Notes on a minibinder for an SDR family oxidoreductase from Methanomicrobiaceae

The target is an SDR family oxidoreductase from Methanomicrobiaceae; the stretch used here may be one domain of it.

Target sequence: MVDSDYYTGKVCIVTGANSGIGYAISEELLKRGAIVYMAGRSREKVAAAVGQLSAYGDRARPLIMDVTKQEDVQKGIEGTAAEAGRLDLLFNNAGVGGTIPFEMAT

Starting binder sequence: SKPSFELFIKAVPSSKNKGYLEFHLRSVKTGSTIPLSVLILISSSSSSSSDDDDDDELKRRRDEAAALVSDVIKKKLKNYNVTVKYN

The structures and the binding outcomes below are all computational predictions, not laboratory measurements, and no experiment has yet tested them.

The first design carries S14->L/I42->M, both in binder loops. Given S14->L/I42->M, the model would expect binding that is essentially unaltered. Residue 14 has no steady contact with the target as serine or as leucine. I42 only grazes the target's D88, and M42 only grazes L87 and D88. Trading one nonpolar side chain for another at the rim probably changes little. The starting binder stays the working design.

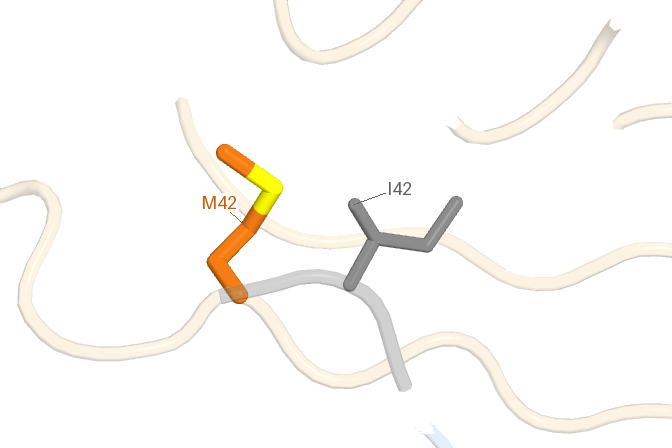
Close-up of I42->M, with the old binder laid onto the new pose, old side chain gray and new one orange; no target residue (these would be blue) is close enough to be drawn. Here and below, any dashes link polar atoms that lie close in one sampled model; only those that persist from model to model count as bonds in the text.

Next comes K16->M/V38->L, one mutation in a loop and one on strand 3. K16->M/V38->L is likely, relative to the working design, neutral for binding the target. Residue 16 has no steady contact before or after. V38 packs on the target's F91; L38 instead shows a backbone-to-backbone hydrogen bond with N92. One contact is exchanged for another, which may be why the prediction barely moves. Neither mutation is kept.

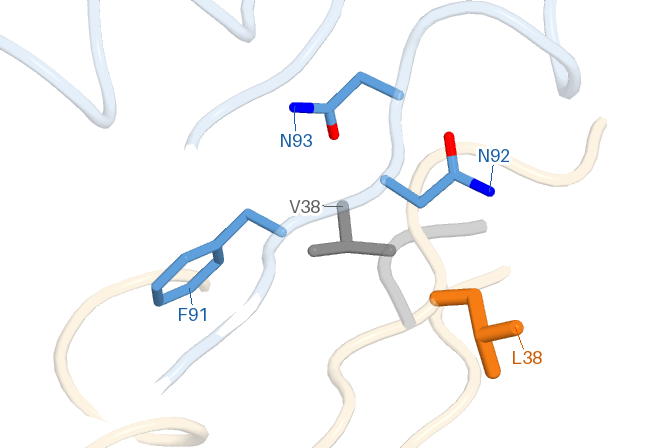
Close-up of V38->L with the target's F91, N92 and N93.

The next design has Y20->L on strand 2 and L41->I on strand 3. All told, the Y20->L/L41->I variant is predicted to bind the target more strongly, by a clear margin. Residue 20 has no steady target contact in either form. L41 only brushes the target's D88 and L89, while I41 packs on L89, a nonpolar pairing that plausibly helps. The pose also shifts: the binder's S37 now hydrogen-bonds to N93 and its I42 packs on D88. The two mutations arrive together, so neither can claim the gain. Both enter the working design.

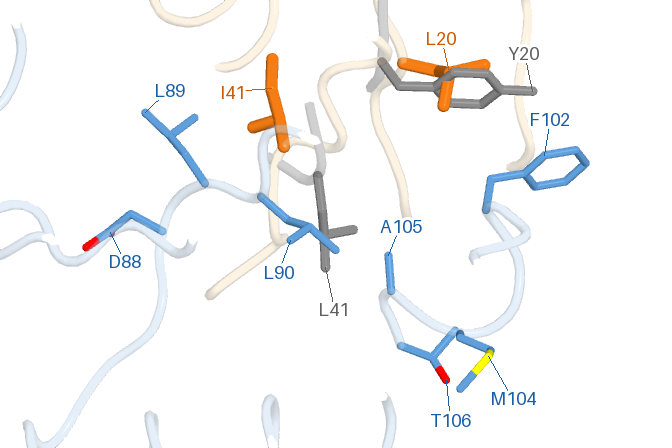
Close-up of L41->I and Y20->L with the target's D88, L89, L90, F102, M104, A105 and T106.

I42->L/K76->M follows, in a loop and on helix 1. In the I42->L/K76->M variant, the binder's predicted hold on the target is about unchanged. L42 keeps its packing on the target's L87 and its backbone hydrogen bond with D88, but no longer packs on D88. K76 packs on A24; M76 reaches both I21 and A24. Against that extra nonpolar contact, the binder's R61 loses its hydrogen bond to the backbone of D88, so gains and losses may cancel. The working design stands.

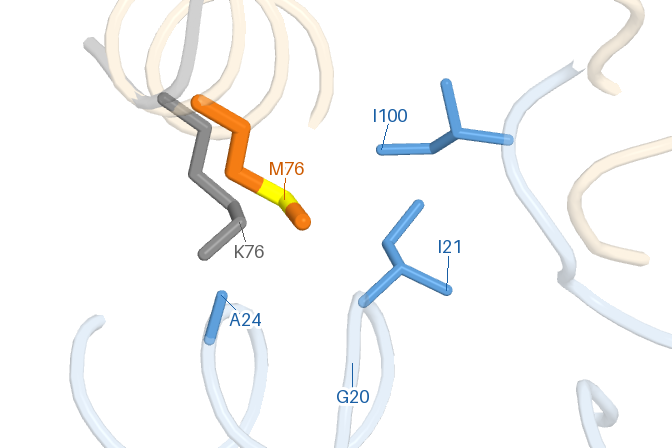
Close-up of K76->M with the target's G20, I21, A24 and I100.

Now V38->Q/R61->H, on strand 3 and helix 1. Given V38->Q/R61->H, the model would expect binding that is roughly unaltered. Q38 keeps the backbone hydrogen bond with the target's N92 and adds another hydrogen bond to that residue. H61 gives up R61's hydrogen bond to the backbone of D88, and bonds to and packs on Y6 instead. Polar contacts are swapped rather than clearly gained, which fits a flat result. Neither mutation is carried forward.

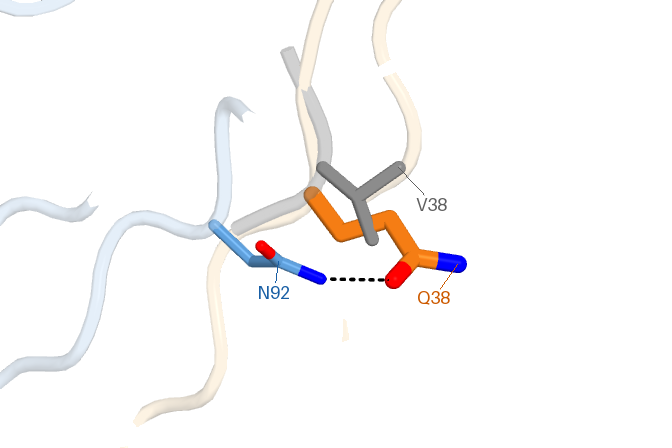
Close-up of V38->Q with the target's N92.

L36->R/I41->V changes two strand 3 positions. L36->R/I41->V is likely, relative to the working design, detrimental to binding the target. L36 lies lightly against the target's I21, N92, N93 and V96; R36 hydrogen-bonds to N93 and packs on it. V41 loses the packing on L89 that I41 had, though it gains a backbone hydrogen bond with D88. As the pose shifts, the binder's R61 ends up near the target's R86, and like charges repel, a possible part of the cost. The working design is unchanged.

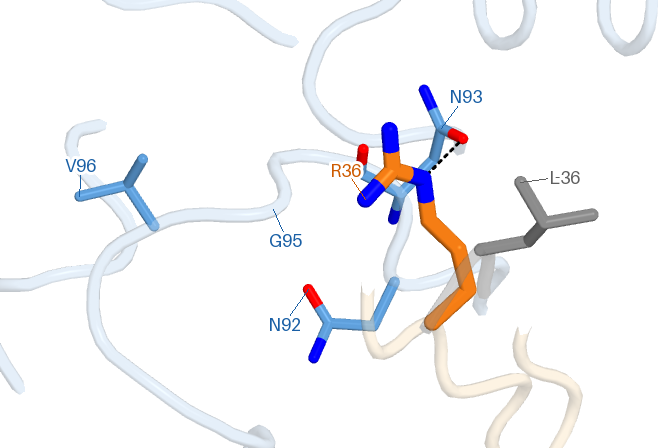
Close-up of L36->R with the target's N92, N93, G95 and V96.

The next pair is S43->P, in a loop, and R61->K, on helix 1. All told, the S43->P/R61->K variant is predicted to bind the target more strongly, again by a clear margin. Residue 43 has no steady contact either way. R61 hydrogen-bonds to the backbone of the target's D88, whereas K61 packs on Y6. The pose moves, and the binder's L36 now packs on I25 and N93; that added burial may help, but the contacts don't separate the two mutations. Both join the working design.

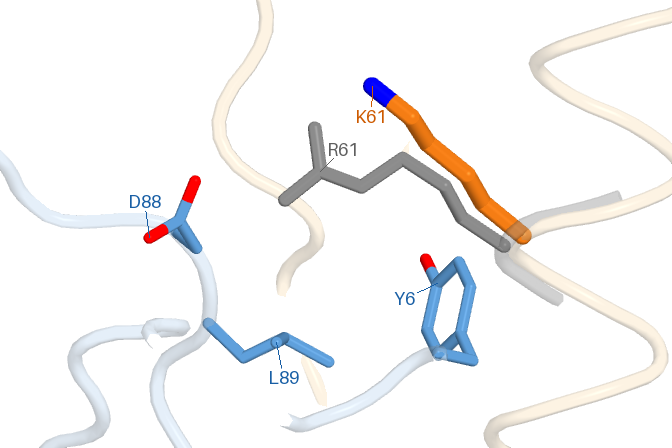
Close-up of R61->K with the target's Y6, D88 and L89.

L39->Y/K61->M follows, on strand 3 and helix 1. In the L39->Y/K61->M variant, the binder's predicted hold on the target is weaker. Y39 keeps the backbone hydrogen bond with the target's L90 and adds packing on L90 and F102, so the contacts at 39 don't explain the loss. M61 merely grazes Y6, where K61 packs on it, and this looser contact may contribute. The working design keeps L39 and K61.

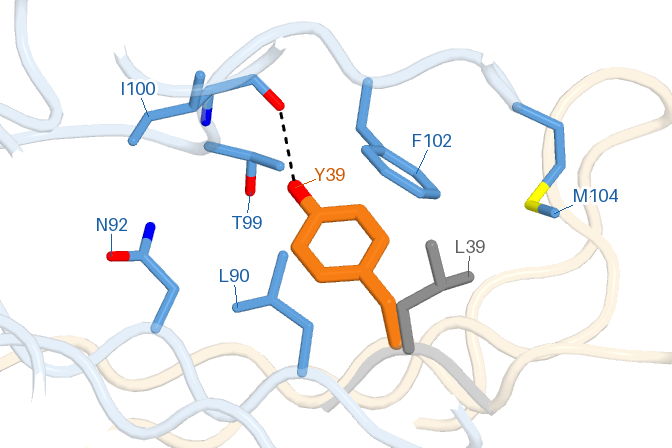
Close-up of L39->Y with the target's L90, N92, T99, I100, F102 and M104.

K16->M returns, now beside L39->I. Given K16->M/L39->I, the model would expect binding that is much diminished. Residue 16 again has no steady contact. At 39, the backbone hydrogen bond moves from the target's L90 to N92, and elsewhere the binder's L36 stops packing on I25 and its L68 on F91. Losing those nonpolar contacts probably hurts. The working design is left as it was.

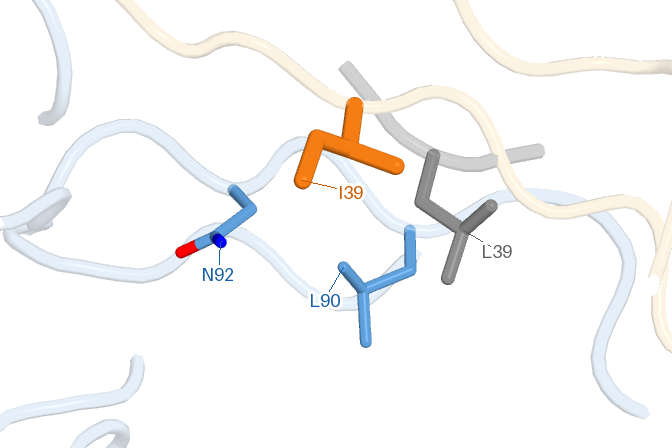
Close-up of L39->I, with the old binder laid onto the new pose, and the target's L90 and N92.

I41->H/L68->K puts polar side chains on strand 3 and helix 1. I41->H/L68->K is likely, relative to the working design, strongly detrimental to binding the target. I41 packs on the target's L87 and D88; H41 packs on F102 and T106. L68 packs on Y7, E28, L29, R32 and F91, while K68 turns to D3, Y6 and Y7, with a salt bridge to D3. That new bridge apparently doesn't repay the lost nonpolar contact with L29 and F91. Neither mutation is kept.

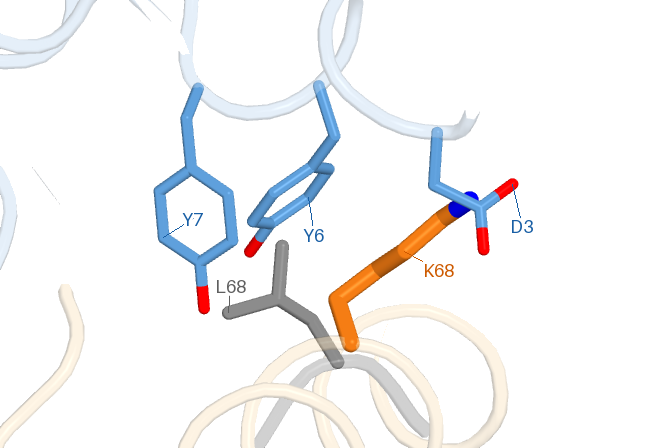
Close-up of L68->K, with the old binder laid onto the new pose, and the target's D3, Y6 and Y7.

Next, K18->R on strand 2 is paired with I40->L on strand 3. All told, the K18->R/I40->L variant is predicted to bind the target more strongly, a plain improvement. K18 has no steady contact, but R18 packs on the target's F102, and arginine's flat end group suits an aromatic ring. Residue 40 grazes D88 and L89 in both forms. The pose shifts, and the binder's K61 now forms a salt bridge with D88 while E57 hydrogen-bonds to Y6. Credit stays shared, and both mutations enter the working design.

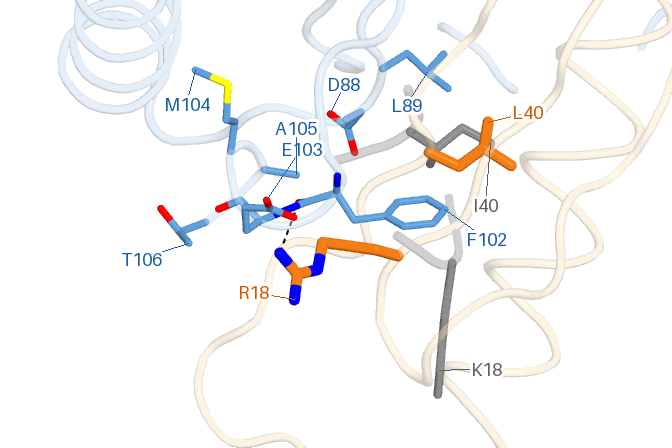
Close-up of K18->R and I40->L, with the old binder laid onto the new pose, and the target's D88, L89, F102, E103, M104, A105 and T106.

D53->E/V72->A alters two helix 1 positions. In the D53->E/V72->A variant, the binder's predicted hold on the target is far weaker. Residue 53 has no steady contact before or after. V72 packs on the target's A24, I25 and E28; the smaller A72 keeps the first two but loses E28. Strand 3 shifts as well, and V38 leaves F91. The shorter side chain probably fills the helix contact less well. The working design retains D53 and V72.

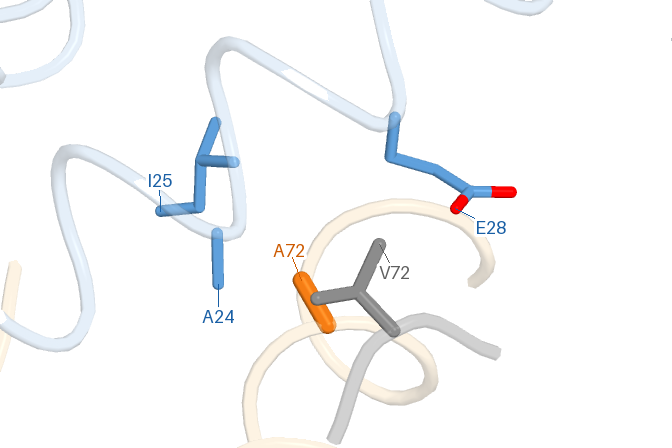
Close-up of V72->A with the target's A24, I25 and E28.

R18->H/L68->A comes next, on strand 2 and helix 1. Given R18->H/L68->A, the model would expect binding that is greatly diminished. H18 still packs on the target's F102. L68 packs on Y7, E28, L29, R32 and F91, but A68 packs only on Y6 and Y7, with a backbone hydrogen bond to Y7. The binder's K61 also loses its salt bridge with D88. Alanine's small side chain likely leaves much of L68's contact unfilled. The working design is not replaced.

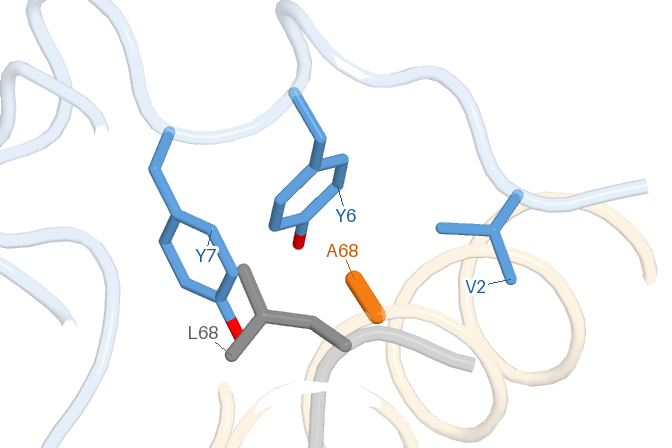
Close-up of L68->A, with the old binder laid onto the new pose, and the target's V2, Y6 and Y7.

The following design is V38->F/K61->M, on strand 3 and helix 1. V38->F/K61->M is likely, relative to the working design, strongly detrimental to binding the target. V38 packs on the target's F91, but F38 shows only a backbone hydrogen bond with N92. M61 still packs on Y6, yet loses L89 and the salt bridge with D88. Methionine has no charge to offer that aspartate, a probable part of the loss. V38 and K61 stay.

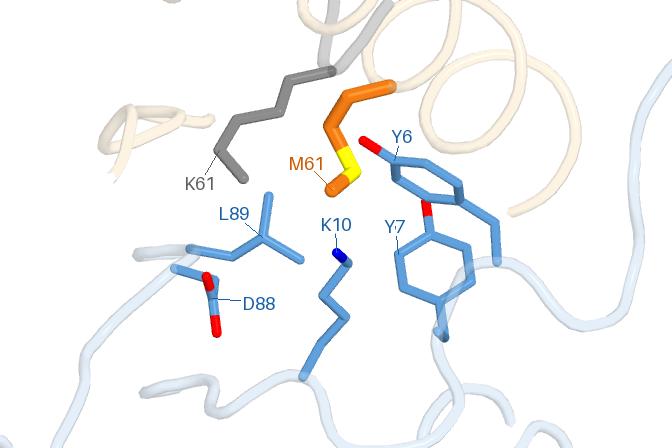
Close-up of K61->M with the target's Y6, Y7, K10, D88 and L89.

I41->L/K61->R touches the same two elements. All told, the I41->L/K61->R variant is predicted to bind the target more weakly. L41 keeps all of I41's contacts: packing on the target's L87 and D88, and the backbone hydrogen bond with D88. R61 keeps the salt bridge with D88 and adds a hydrogen bond to its backbone, but gives up packing on Y6 and L89. That lost packing may matter, though the contacts as a whole don't account for the drop. Neither mutation is kept.

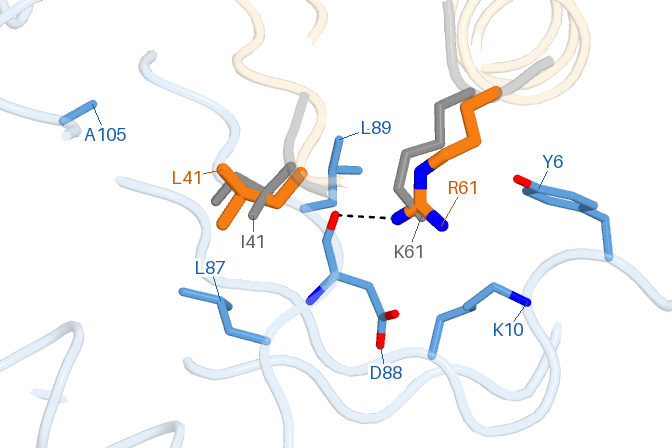
Close-up of K61->R and I41->L with the target's Y6, K10, L87, D88, L89 and A105.

V38->L appears again, this time with E64->L on helix 1. In the V38->L/E64->L variant, the binder's predicted hold on the target is weaker. L38 trades packing on the target's F91 for a backbone hydrogen bond with N92. E64 packs on Y6 and Y7; L64 keeps Y6 and the backbone hydrogen bond to Y7 but not the packing there. The binder's L39 also loses its backbone bond with L90, which may add to the cost. The working design remains.

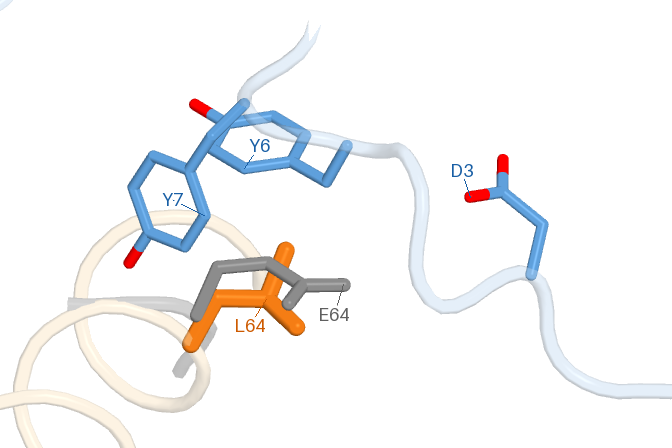
Close-up of E64->L with the target's D3, Y6 and Y7.

V72->A is tried again, with K74->R, both on helix 1. Given V72->A/K74->R, the model would expect binding that is much diminished. Residue 74 has no steady contact in either form. A72 again packs on the target's A24 and I25 but not E28, and the binder's V38 again leaves F91. Lost side-chain bulk is the likeliest reason. Neither mutation goes forward.

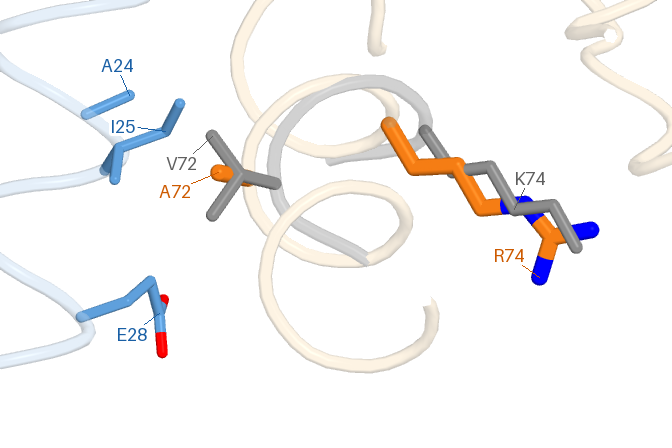
Close-up of V72->A and K74->R with the target's A24, I25 and E28.

L39->M/K61->L changes strand 3 and helix 1. L39->M/K61->L is likely, relative to the working design, strongly detrimental to binding the target. L39 bonds through its backbone to the target's L90 and packs on F102 and A105; M39 packs on L89 and F91 instead. L61 still packs on Y6 but loses L89 and the salt bridge with D88. An uncharged side chain cannot replace that bridge, which probably counts here. Both old residues stay.

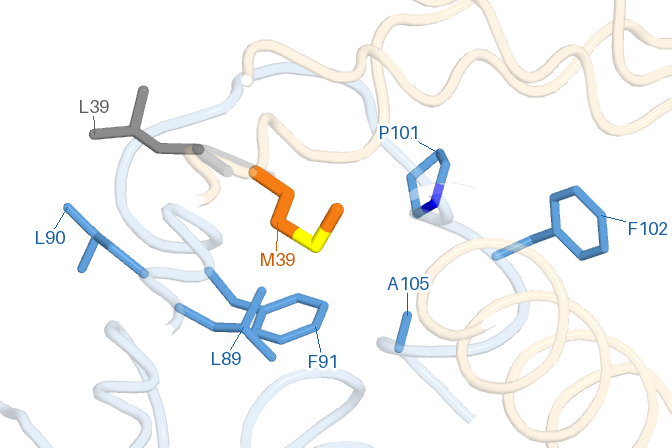
Close-up of L39->M with the target's L89, L90, F91, P101, F102 and A105.

G19->L/R60->W pairs strand 2 with helix 1. All told, the G19->L/R60->W variant is predicted to bind the target far more weakly. G19 grazes the target's F102, and L19 has no steady contact. W60 packs on Y6 just as R60 does. Elsewhere the binder's E57 loses its hydrogen bond to Y6, and L68 its packing on F91. Two bulkier side chains may disturb the fit, but the local contacts don't show how. Neither is kept.

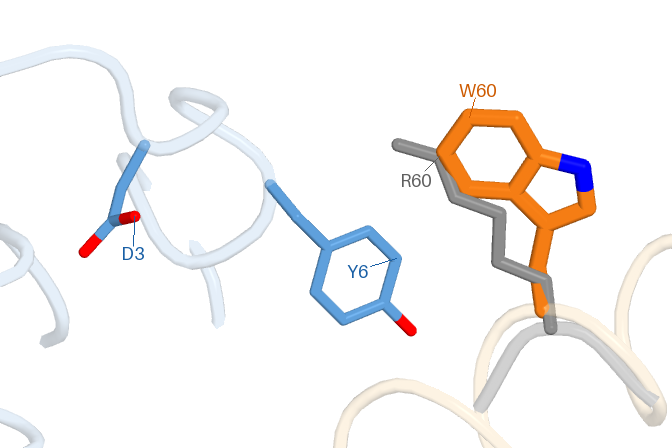
Close-up of R60->W with the target's D3 and Y6.

The overall best is therefore the working design with Y20->L, L41->I, S43->P, R61->K, K18->R and I40->L, predicted to bind far more strongly than the starting binder.

Final binder sequence: SKPSFELFIKAVPSSKNRGLLEFHLRSVKTGSTIPLSVLLIIPSSSSSSSDDDDDDELKRKRDEAAALVSDVIKKKLKNYNVTVKYN

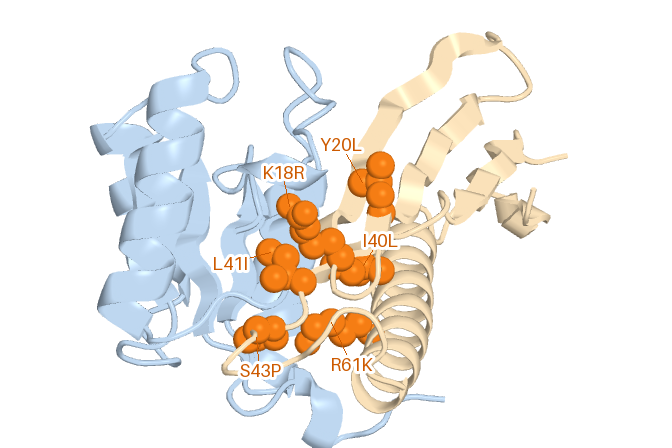
The whole final complex, target pale blue and binder pale orange, with the side chains that differ from the start as orange spheres.

What this target wants, as far as the predictions go, is a helix and a strand working together. On helix 1, they favor a large nonpolar side chain at 68, against the target's Y7, L29 and F91; lysine and alanine both fare far worse there, each alongside another mutation. Position 72 favors valine over alanine, which does badly with two different partners. Position 61 favors lysine, which can pack on Y6 and pair with D88. Methionine, leucine and arginine all accompany losses there, though never alone.

On strand 3, leucine is favored at 39, since tyrosine, isoleucine and methionine all appear in weaker designs. Isoleucine looks best at 41 and leucine at 36, with the same caution about paired mutations. Position 38 tolerates leucine or glutamine in early designs, but leucine later appears in a weaker one and phenylalanine in a much weaker one, so valine is the safer choice. Arginine at 18 can cover F102, though its gain is shared with I40->L.

The predictions advise against trimming the nonpolar helix face, putting charge at 68, or dropping the positive charge opposite D88. Positively charged side chains also merit care near the target's R86. A new contact is no guarantee: several weaker designs gain hydrogen bonds, salt bridges or packing while losing fit elsewhere.